# Swapping nanobody side chains against a heavy-metal-associated domain

A glutamate projected from a helix at the centre of this site, with an arginine and an asparagine each about a turn away. The target was a heavy-metal-associated domain-containing protein from Clostridia, possibly one domain of a longer chain, and the binder was a nanobody (VHH).

Target sequence: MGQITLHIEGMTCEHCVNRVAEALNSIDGVSAKVNLHKKNATVSFDRPVEEETLCSAVEKAGYRVLSVSDIK

Starting nanobody: QVQLVESGGGSVQAGGSLRLSCAASGSTSNLGLMGWYRQAPGKQRELVAAIFSDGDIDYADFVKGRFTISRDNAKNTVYLQMNSLKPEDTAVYYCKALKLEYGDEVTAYDYWGQGTQVTVSS

A model of the two together, with the target as the first chain:
Amino acid sequence: MGQITLHIEGMTCEHCVNRVAEALNSIDGVSAKVNLHKKNATVSFDRPVEEETLCSAVEKAGYRVLSVSDIK
Amino acid sequence: QVQLVESGGGSVQAGGSLRLSCAASGSTSNLGLMGWYRQAPGKQRELVAAIFSDGDIDYADFVKGRFTISRDNAKNTVYLQMNSLKPEDTAVYYCKALKLEYGDEVTAYDYWGQGTQVTVSS
């Protein structure tokens, strides 16, 4: 079990949060919760997922990942 | 509850075309991304194409312009037009829909169809 927090620039509205939530949750084995106020996404996964894959999904959605934090 | 029903699969010769349809029914409010995934025997399921709630589209690299995804929001239906089919496209194609859940945080629940077989003969 792994969990990563992505800190995301540019999420200023509910539409932005929906797009990020859709992008991350489209990845097989990923469950993500997206928080507008904290400007982050908490990503849980049940199989190995490359950090690059997560960051690329957010960036393709139009938002910039500022940092990635492992939790634990 | 959301039910997804796929149709349009079948057998076709290489170079041929098929059009897949997936209709969502039930509690279809707050549907976000809808898309198509495929799984060949012994392989992991992989994304083929997805269309976001805002109309933005993501294709897997192997699609390379051969497939087109489209969406009719009034009918809660997503389509996959598959052209220039190759034997390596042979797989079961699954429809997926995300239902968004709003609260302090936004998340999504996955719903999957039963799959439709696509077979491409050389």

All structures and outcomes described here were computed, and none was measured in an experiment. Numbering runs sequentially along each chain and follows no antibody scheme.

That glutamate, the target's Glu22, was initially met by Leu33, Phe52, Ser53 and Leu98, drawn from all three of the nanobody's binding loops. CDR2 also offered acidic side chains to the target's Arg19 and Lys60, while CDR3 stretched from the helix to a neighbouring strand. Each variant carried one nanobody swap and was compared with the incumbent, the best design up to that point.

## Threonine in place of Glu101

Glu101, in CDR3, had no steady contact with the target. Exchanging it for the shorter, uncharged threonine was predicted to be neutral, and the starting design remained the incumbent. Threonine made no lasting contact either. A salt bridge appeared between framework Arg45 and the target's Asp28, without evident benefit.

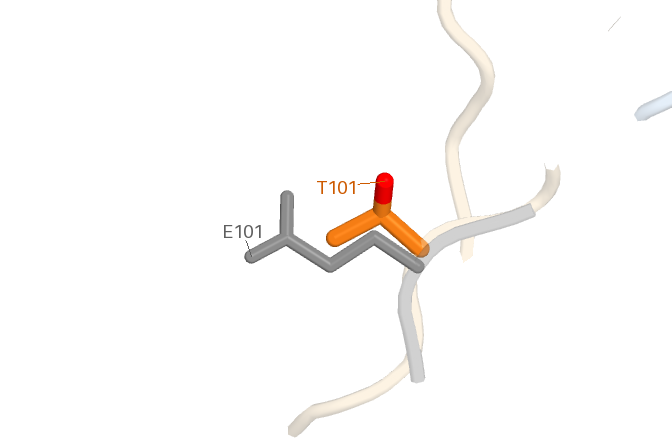
Threonine (orange) in place of Glu101 (gray), with no target residue, blue in these close-ups, near enough to draw. Here and below, any dashes link polar atoms that lie close in one sampled model; the description keeps to bonds found in a majority of the models.

## Glutamine in place of Asp110

Asp110, near the end of CDR3, only grazed the target's Asn25. With glutamine there, computed binding went up, and this variant became the incumbent. Gln110 formed a hydrogen bond to the backbone of Asn25. Glutamine is a carbon longer than aspartate and its amide can donate hydrogen bonds, which probably let it reach and satisfy a group that the carboxylate could not.

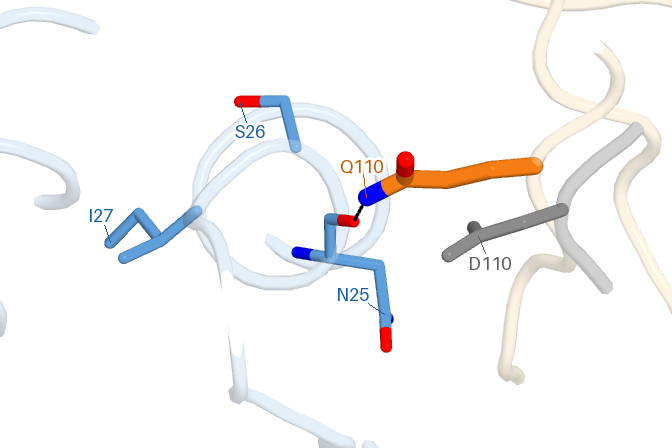
Glutamine in place of Asp110, beside the target's Asn25, Ser26 and Ile27.

## Glutamate in place of Asp104

In CDR3, Asp104 brushed the target's Asn35. Lengthening it to glutamate left computed binding about level, so the incumbent stayed. Glu104 touched Asn35 just as lightly, suggesting that extra reach offered little at this edge of the site.

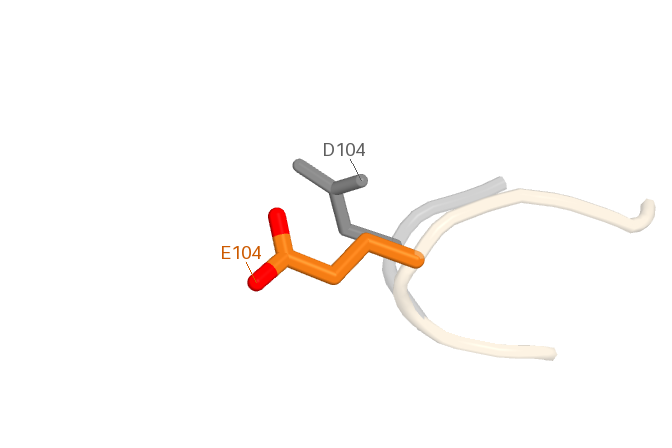
Glutamate in place of Asp104, with no target residue close enough to show.

## Arginine in place of Gly32

Gly32 of CDR1 made only glancing contact with the target's Glu22. The swap to arginine was predicted to be neutral and was not kept. Arg32 packed against Glu22 but formed no salt bridge, despite their opposite charges. Other contacts shuffled: the nanobody's Phe52 gained packing on the target's Ala23, while its Asp54 and Thr107 lost hydrogen bonds. Gains and losses may have cancelled.

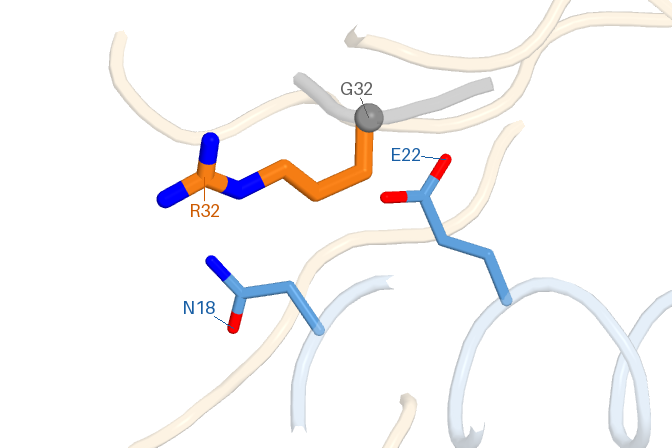
Arginine in place of Gly32, with the target's Asn18 and Glu22.

## Glycine in place of Asp56

Asp56, in CDR2, formed a salt bridge with the target's Arg19. When glycine replaced it, the modelled interface held roughly steady, and the incumbent was retained. Gly56 had no stable contact, and hydrogen bonds from the nanobody's Leu33 and Asp54 also disappeared. The bridge was apparently dispensable, perhaps because Asp54 offered Arg19 another negative charge.

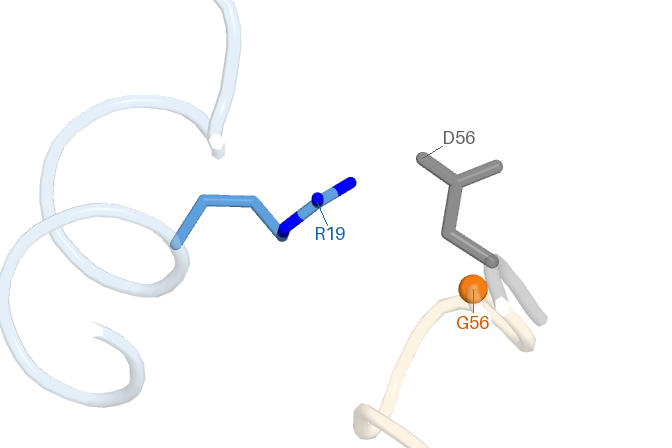
Glycine in place of Asp56, near the target's Arg19.

## Histidine in place of Tyr102

The ring of Tyr102, in CDR3, rested on the target's Asn18. Histidine brought no appreciable change in computed binding and was set aside. His102 hydrogen-bonded to Asn18, and several contacts shifted elsewhere. An asparagine can either lie against a ring or pair with a polar atom, and here the two arrangements seemed comparable.

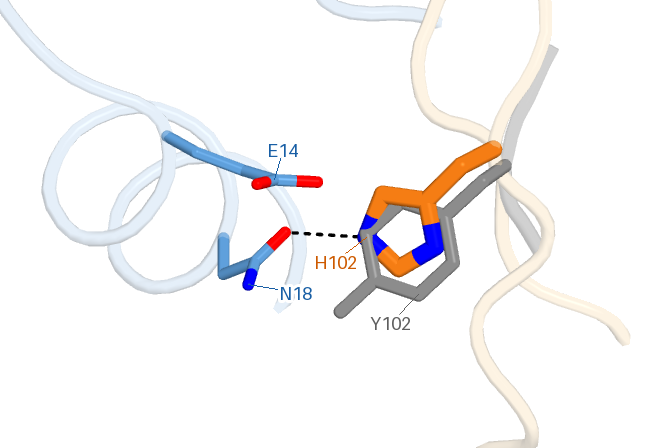
Histidine in place of Tyr102, with the target's Glu14 and Asn18.

## Glycine in place of Lys96

From the base of CDR3, Lys96 donated a hydrogen bond to the backbone of the target's Ser26. Computed binding fell sharply with glycine, and the incumbent stood. Gly96 made no steady contact, and the nanobody's Gln110 also lost its bond to the backbone of Asn25 on the target. Backbone carbonyls at the end of a helix lack their usual partners, so a lysine likely suited this spot. Glycine may also have loosened the base of the loop.

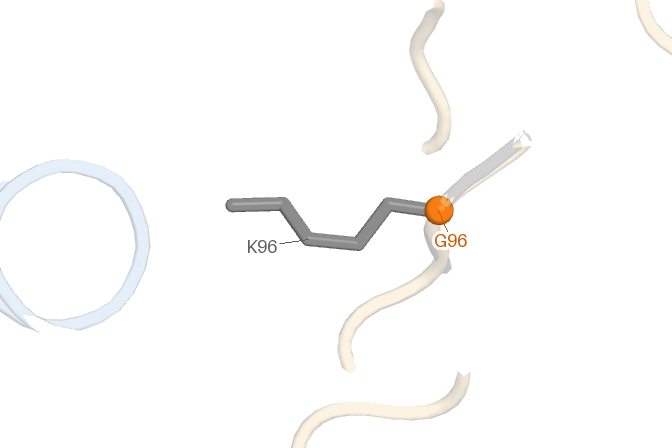
Glycine in place of Lys96, with the earlier binder laid onto the new pose and no target residue near enough to draw.

## Asparagine in place of Asp56

Asp56 of CDR2, still bridged to the target's Arg19, was next exchanged for asparagine, which has a similar shape but no charge. The effect was predicted to be neutral, leaving the incumbent in place. Asn56 scarcely touched Arg19. Together with the glycine variant, this suggested that the charge at position 56 contributed little.

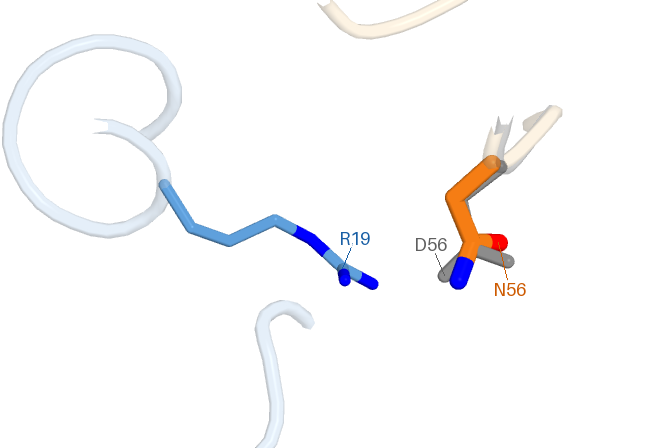
Asparagine in place of Asp56, facing the target's Arg19.

## Lysine in place of Leu98

Leu98, in CDR3, lay against the target's Glu22 and Ser26. Lysine was predicted to be strongly deleterious and was discarded. The variant could not be placed reliably on the target, so its contacts offered no explanation. One possibility is that burying a charge in the middle of the interface cost more than any attraction to Glu22 returned.

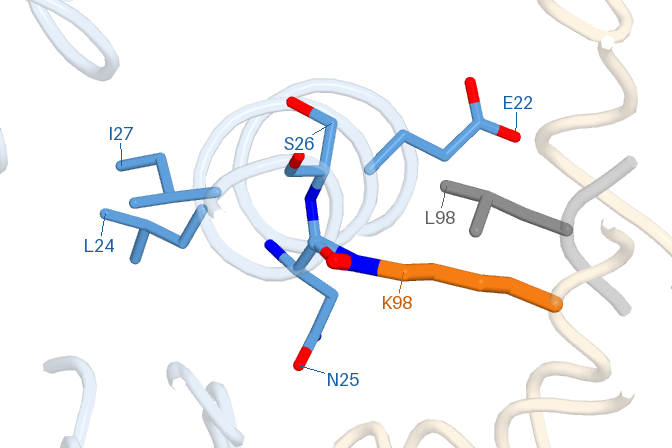
Lysine in place of Leu98, with the target's Glu22, Leu24, Asn25, Ser26 and Ile27.

## Tyrosine in place of Ala108

The methyl group of Ala108, in CDR3, sat against the target's Asn25. With tyrosine, the modelled interface deteriorated, and the incumbent kept its place. Tyr108 packed on the target's Ala21 instead, and the nanobody's Tyr102 came away from the target's Asn18, among other shifts. The ring was probably too large for the space between helix and strand.

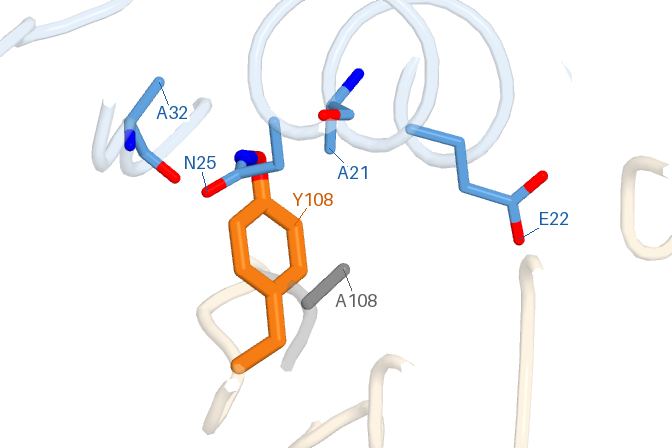
Tyrosine in place of Ala108, among the target's Ala21, Glu22, Asn25 and Ala32.

## Valine in place of Ala108

The same CDR3 alanine, resting on the target's Asn25, was then changed to valine. This swap was predicted to be beneficial, and the variant, which also carried Gln110, took over as the incumbent.

Val108 kept the packing on Asn25. The nanobody's Phe52 and Tyr102 gained packing on the target's Ala23 and Glu14, respectively, and its Lys96 moved from the backbone of Ser26 to that of Asn25. Its Asp54 and Thr107 lost hydrogen bonds. Valine plausibly filled the space more snugly than alanine without the bulk of a ring.

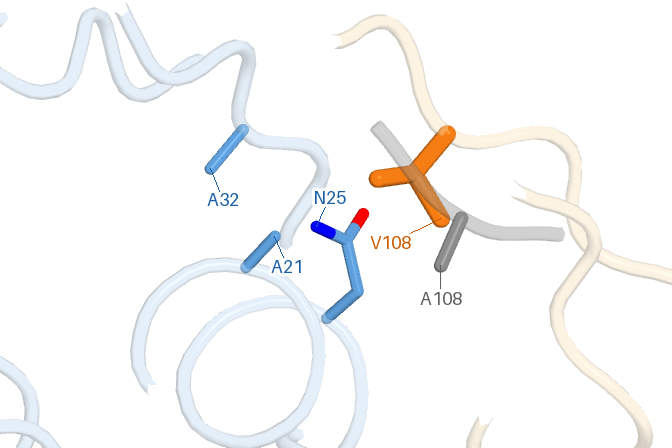
Valine in place of Ala108, with the target's Ala21, Asn25 and Ala32.

## Serine in place of Asn30

The nanobody's Asn30, in CDR1, had no lasting contact with the target. Computed binding was essentially unchanged with serine, which was not adopted. Ser30 also stayed clear of the target, as might be expected for an exchange of small polar residues outside the interface.

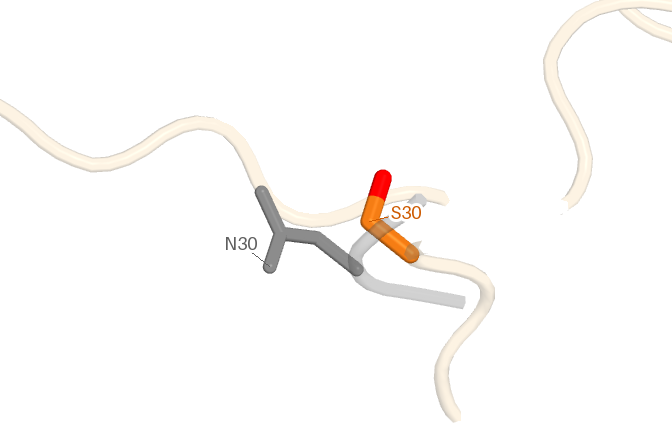
Serine in place of Asn30, with no target residue within drawing range.

## Valine in place of Thr107

In the incumbent, Thr107 of CDR3 only skimmed the target's Lys33. Valine, of nearly the same shape but without a hydroxyl, was predicted to be neutral and was left behind. Val107 made the same faint contact, so the hydroxyl seemed to matter little.

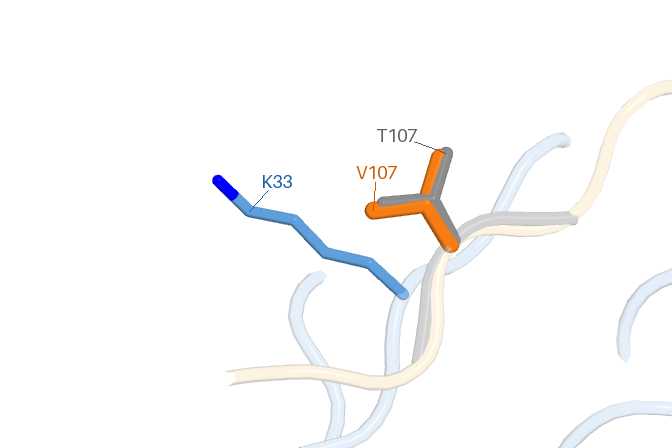
Valine in place of Thr107, next to the target's Lys33.

## Arginine in place of Leu33

The nanobody's Leu33, in CDR1, packed against the target's Glu22 and Ser26. Arginine made the modelled interface deteriorate severely, and the incumbent remained.

Arg33 kept that packing, hydrogen-bonded to Ser26 and used its backbone to bond to Glu22. Although some contacts were added in CDR3, the nanobody's Tyr37, Arg45 and Phe52 lost their holds on the target's Ser26, Asp28 and Ala23, respectively. The long, charged side chain probably disturbed a region that a compact nonpolar one had fitted well.

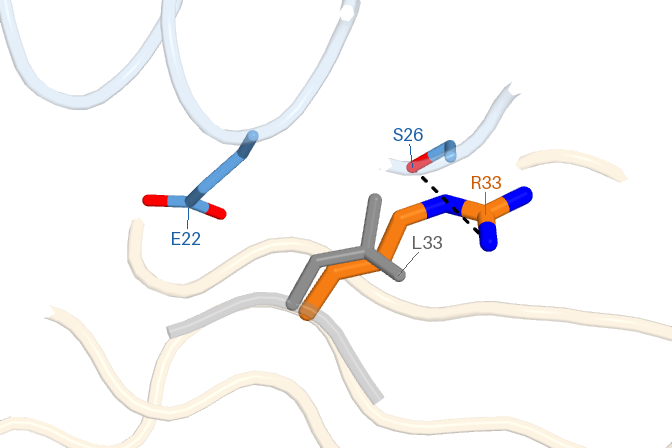
Arginine in place of Leu33, against the target's Glu22 and Ser26.

## Asparagine in place of Leu33

Asparagine is much closer in size to this CDR1 leucine, which covered the target's Glu22 and Ser26. Computed binding went down, though less than with arginine, and the swap was dropped. Asn33 hydrogen-bonded to both target residues but packed only on Glu22. Both replacements had added hydrogen bonds here, suggesting that these did not repay the loss of leucine's nonpolar surface.

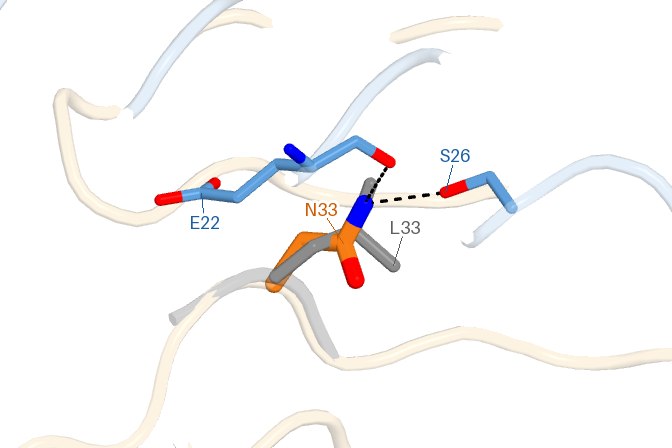
Asparagine in place of Leu33, alongside the target's Glu22 and Ser26.

## Proline in place of Gln110

By this stage, Gln110 of CDR3 hydrogen-bonded to the target's Asn25 and to the backbone of its Val30. Proline was predicted to be highly deleterious, so glutamine stayed. Pro110 had no steady contact, and the salt bridge from the nanobody's Glu105 to the target's Lys33 was lost. As with the original aspartate, the missing hydrogen-bond donor was a likely cause, and proline's rigid ring may also have distorted the loop.

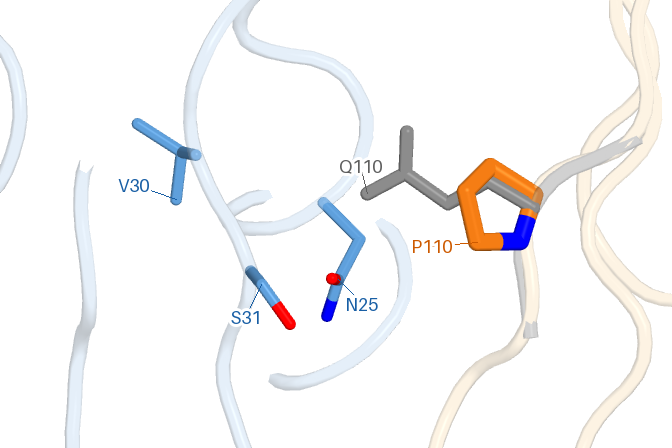
Proline in place of Gln110, with the target's Asn25, Val30 and Ser31.

## Alanine in place of Gly32

The nanobody's Gly32, in CDR1, was still only just in touch with the target's Glu22. Adding a methyl group sent computed binding far down, and the incumbent was kept. No trustworthy pose emerged for the variant. Simple crowding or a strict need for glycine would not account for this, since the much larger arginine had been tolerated in an earlier incumbent. The result remained unexplained.

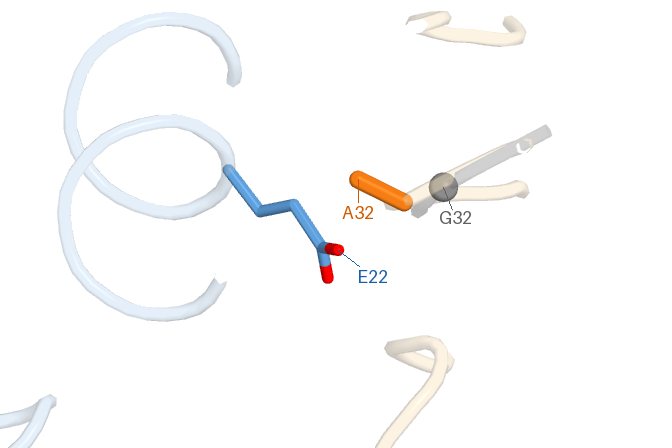
Alanine in place of Gly32, with the variant laid onto the earlier design's pose near the target's Glu22.

## Threonine in place of Ser53

Ser53, in CDR2, held the target's Glu22 through hydrogen bonds from both its backbone and its side chain. The swap to threonine was predicted to be deleterious and was not carried forward. Thr53 kept the side-chain bond but lost the backbone one, and the nanobody's Glu105 lost its bridge to the target's Lys33. The added methyl may have spoiled the close approach to the carboxylate.

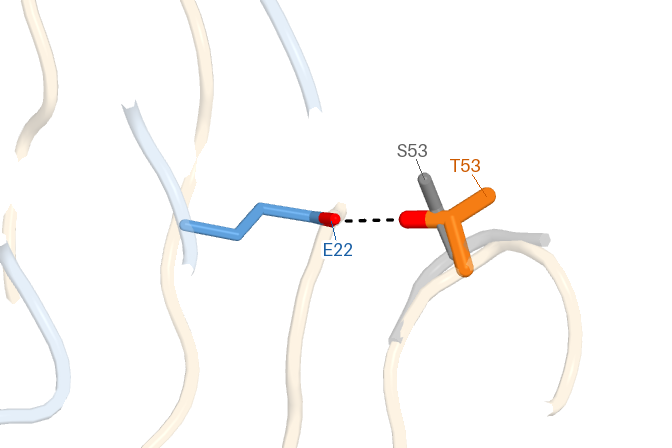
Threonine in place of Ser53, at the target's Glu22.

## Phenylalanine in place of Val108

Val108 of CDR3 packed on the target's Asn25. With phenylalanine, the modelled interface deteriorated greatly, and valine was retained. Phe108 still lay on Asn25, but the bridge between the nanobody's Glu105 and the target's Lys33 was gone. Read with the tyrosine variant, this pointed to a space with room for valine but too little for an aromatic ring.

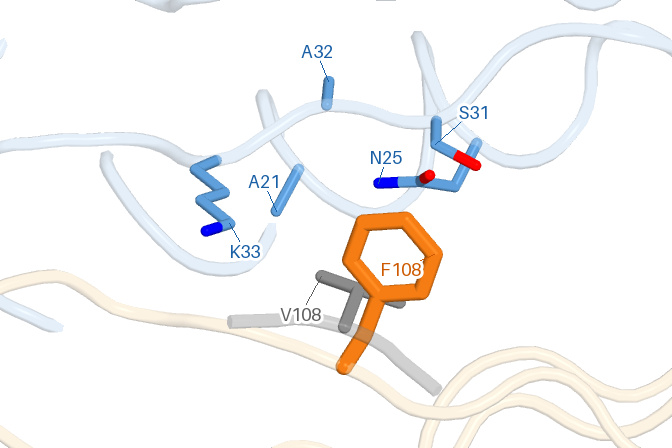
Phenylalanine in place of Val108, amid the target's Ala21, Asn25, Ser31, Ala32 and Lys33.

## The resulting design

The best design combined glutamine in place of Asp110 with valine in place of Ala108. Its predicted binding was far better than that of the starting nanobody, although confidence in the modelled interface was only moderate.

Final nanobody: QVQLVESGGGSVQAGGSLRLSCAASGSTSNLGLMGWYRQAPGKQRELVAAIFSDGDIDYADFVKGRFTISRDNAKNTVYLQMNSLKPEDTAVYYCKALKLEYGDEVTVYQYWGQGTQVTVSS

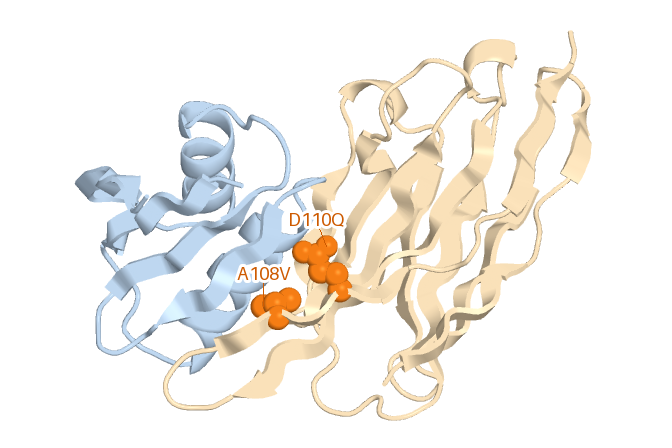
The whole final complex, with the target pale blue, the nanobody pale orange and the side chains that differ from the start as orange spheres.

## What the predictions favored

The target's Glu22, Asn25 and Ser26 formed the heart of the site. Around Glu22, the predictions favored nonpolar leucines at nanobody positions 33 and 98 and a small hydrogen-bonding serine at 53. Around Asn25, they favored a compact valine at 108 and long hydrogen-bond donors, lysine at 96 and glutamine at 110. The nanobody's Tyr37, Phe52 and Val106 also made contacts but were never varied.

The rim was more forgiving: the swaps tried at nanobody positions 30, 56, 101, 102, 104 and 107 made little predicted difference. The models argued against polar or charged replacements for the central leucines, even beside the acidic Glu22, and against aromatic rings at 108, threonine at 53, glycine at 96, proline at 110 and, for unclear reasons, alanine at 32. Overall, they favored snug packing on the target's helix, with hydrogen-bond donors able to reach the backbone at and just beyond its end.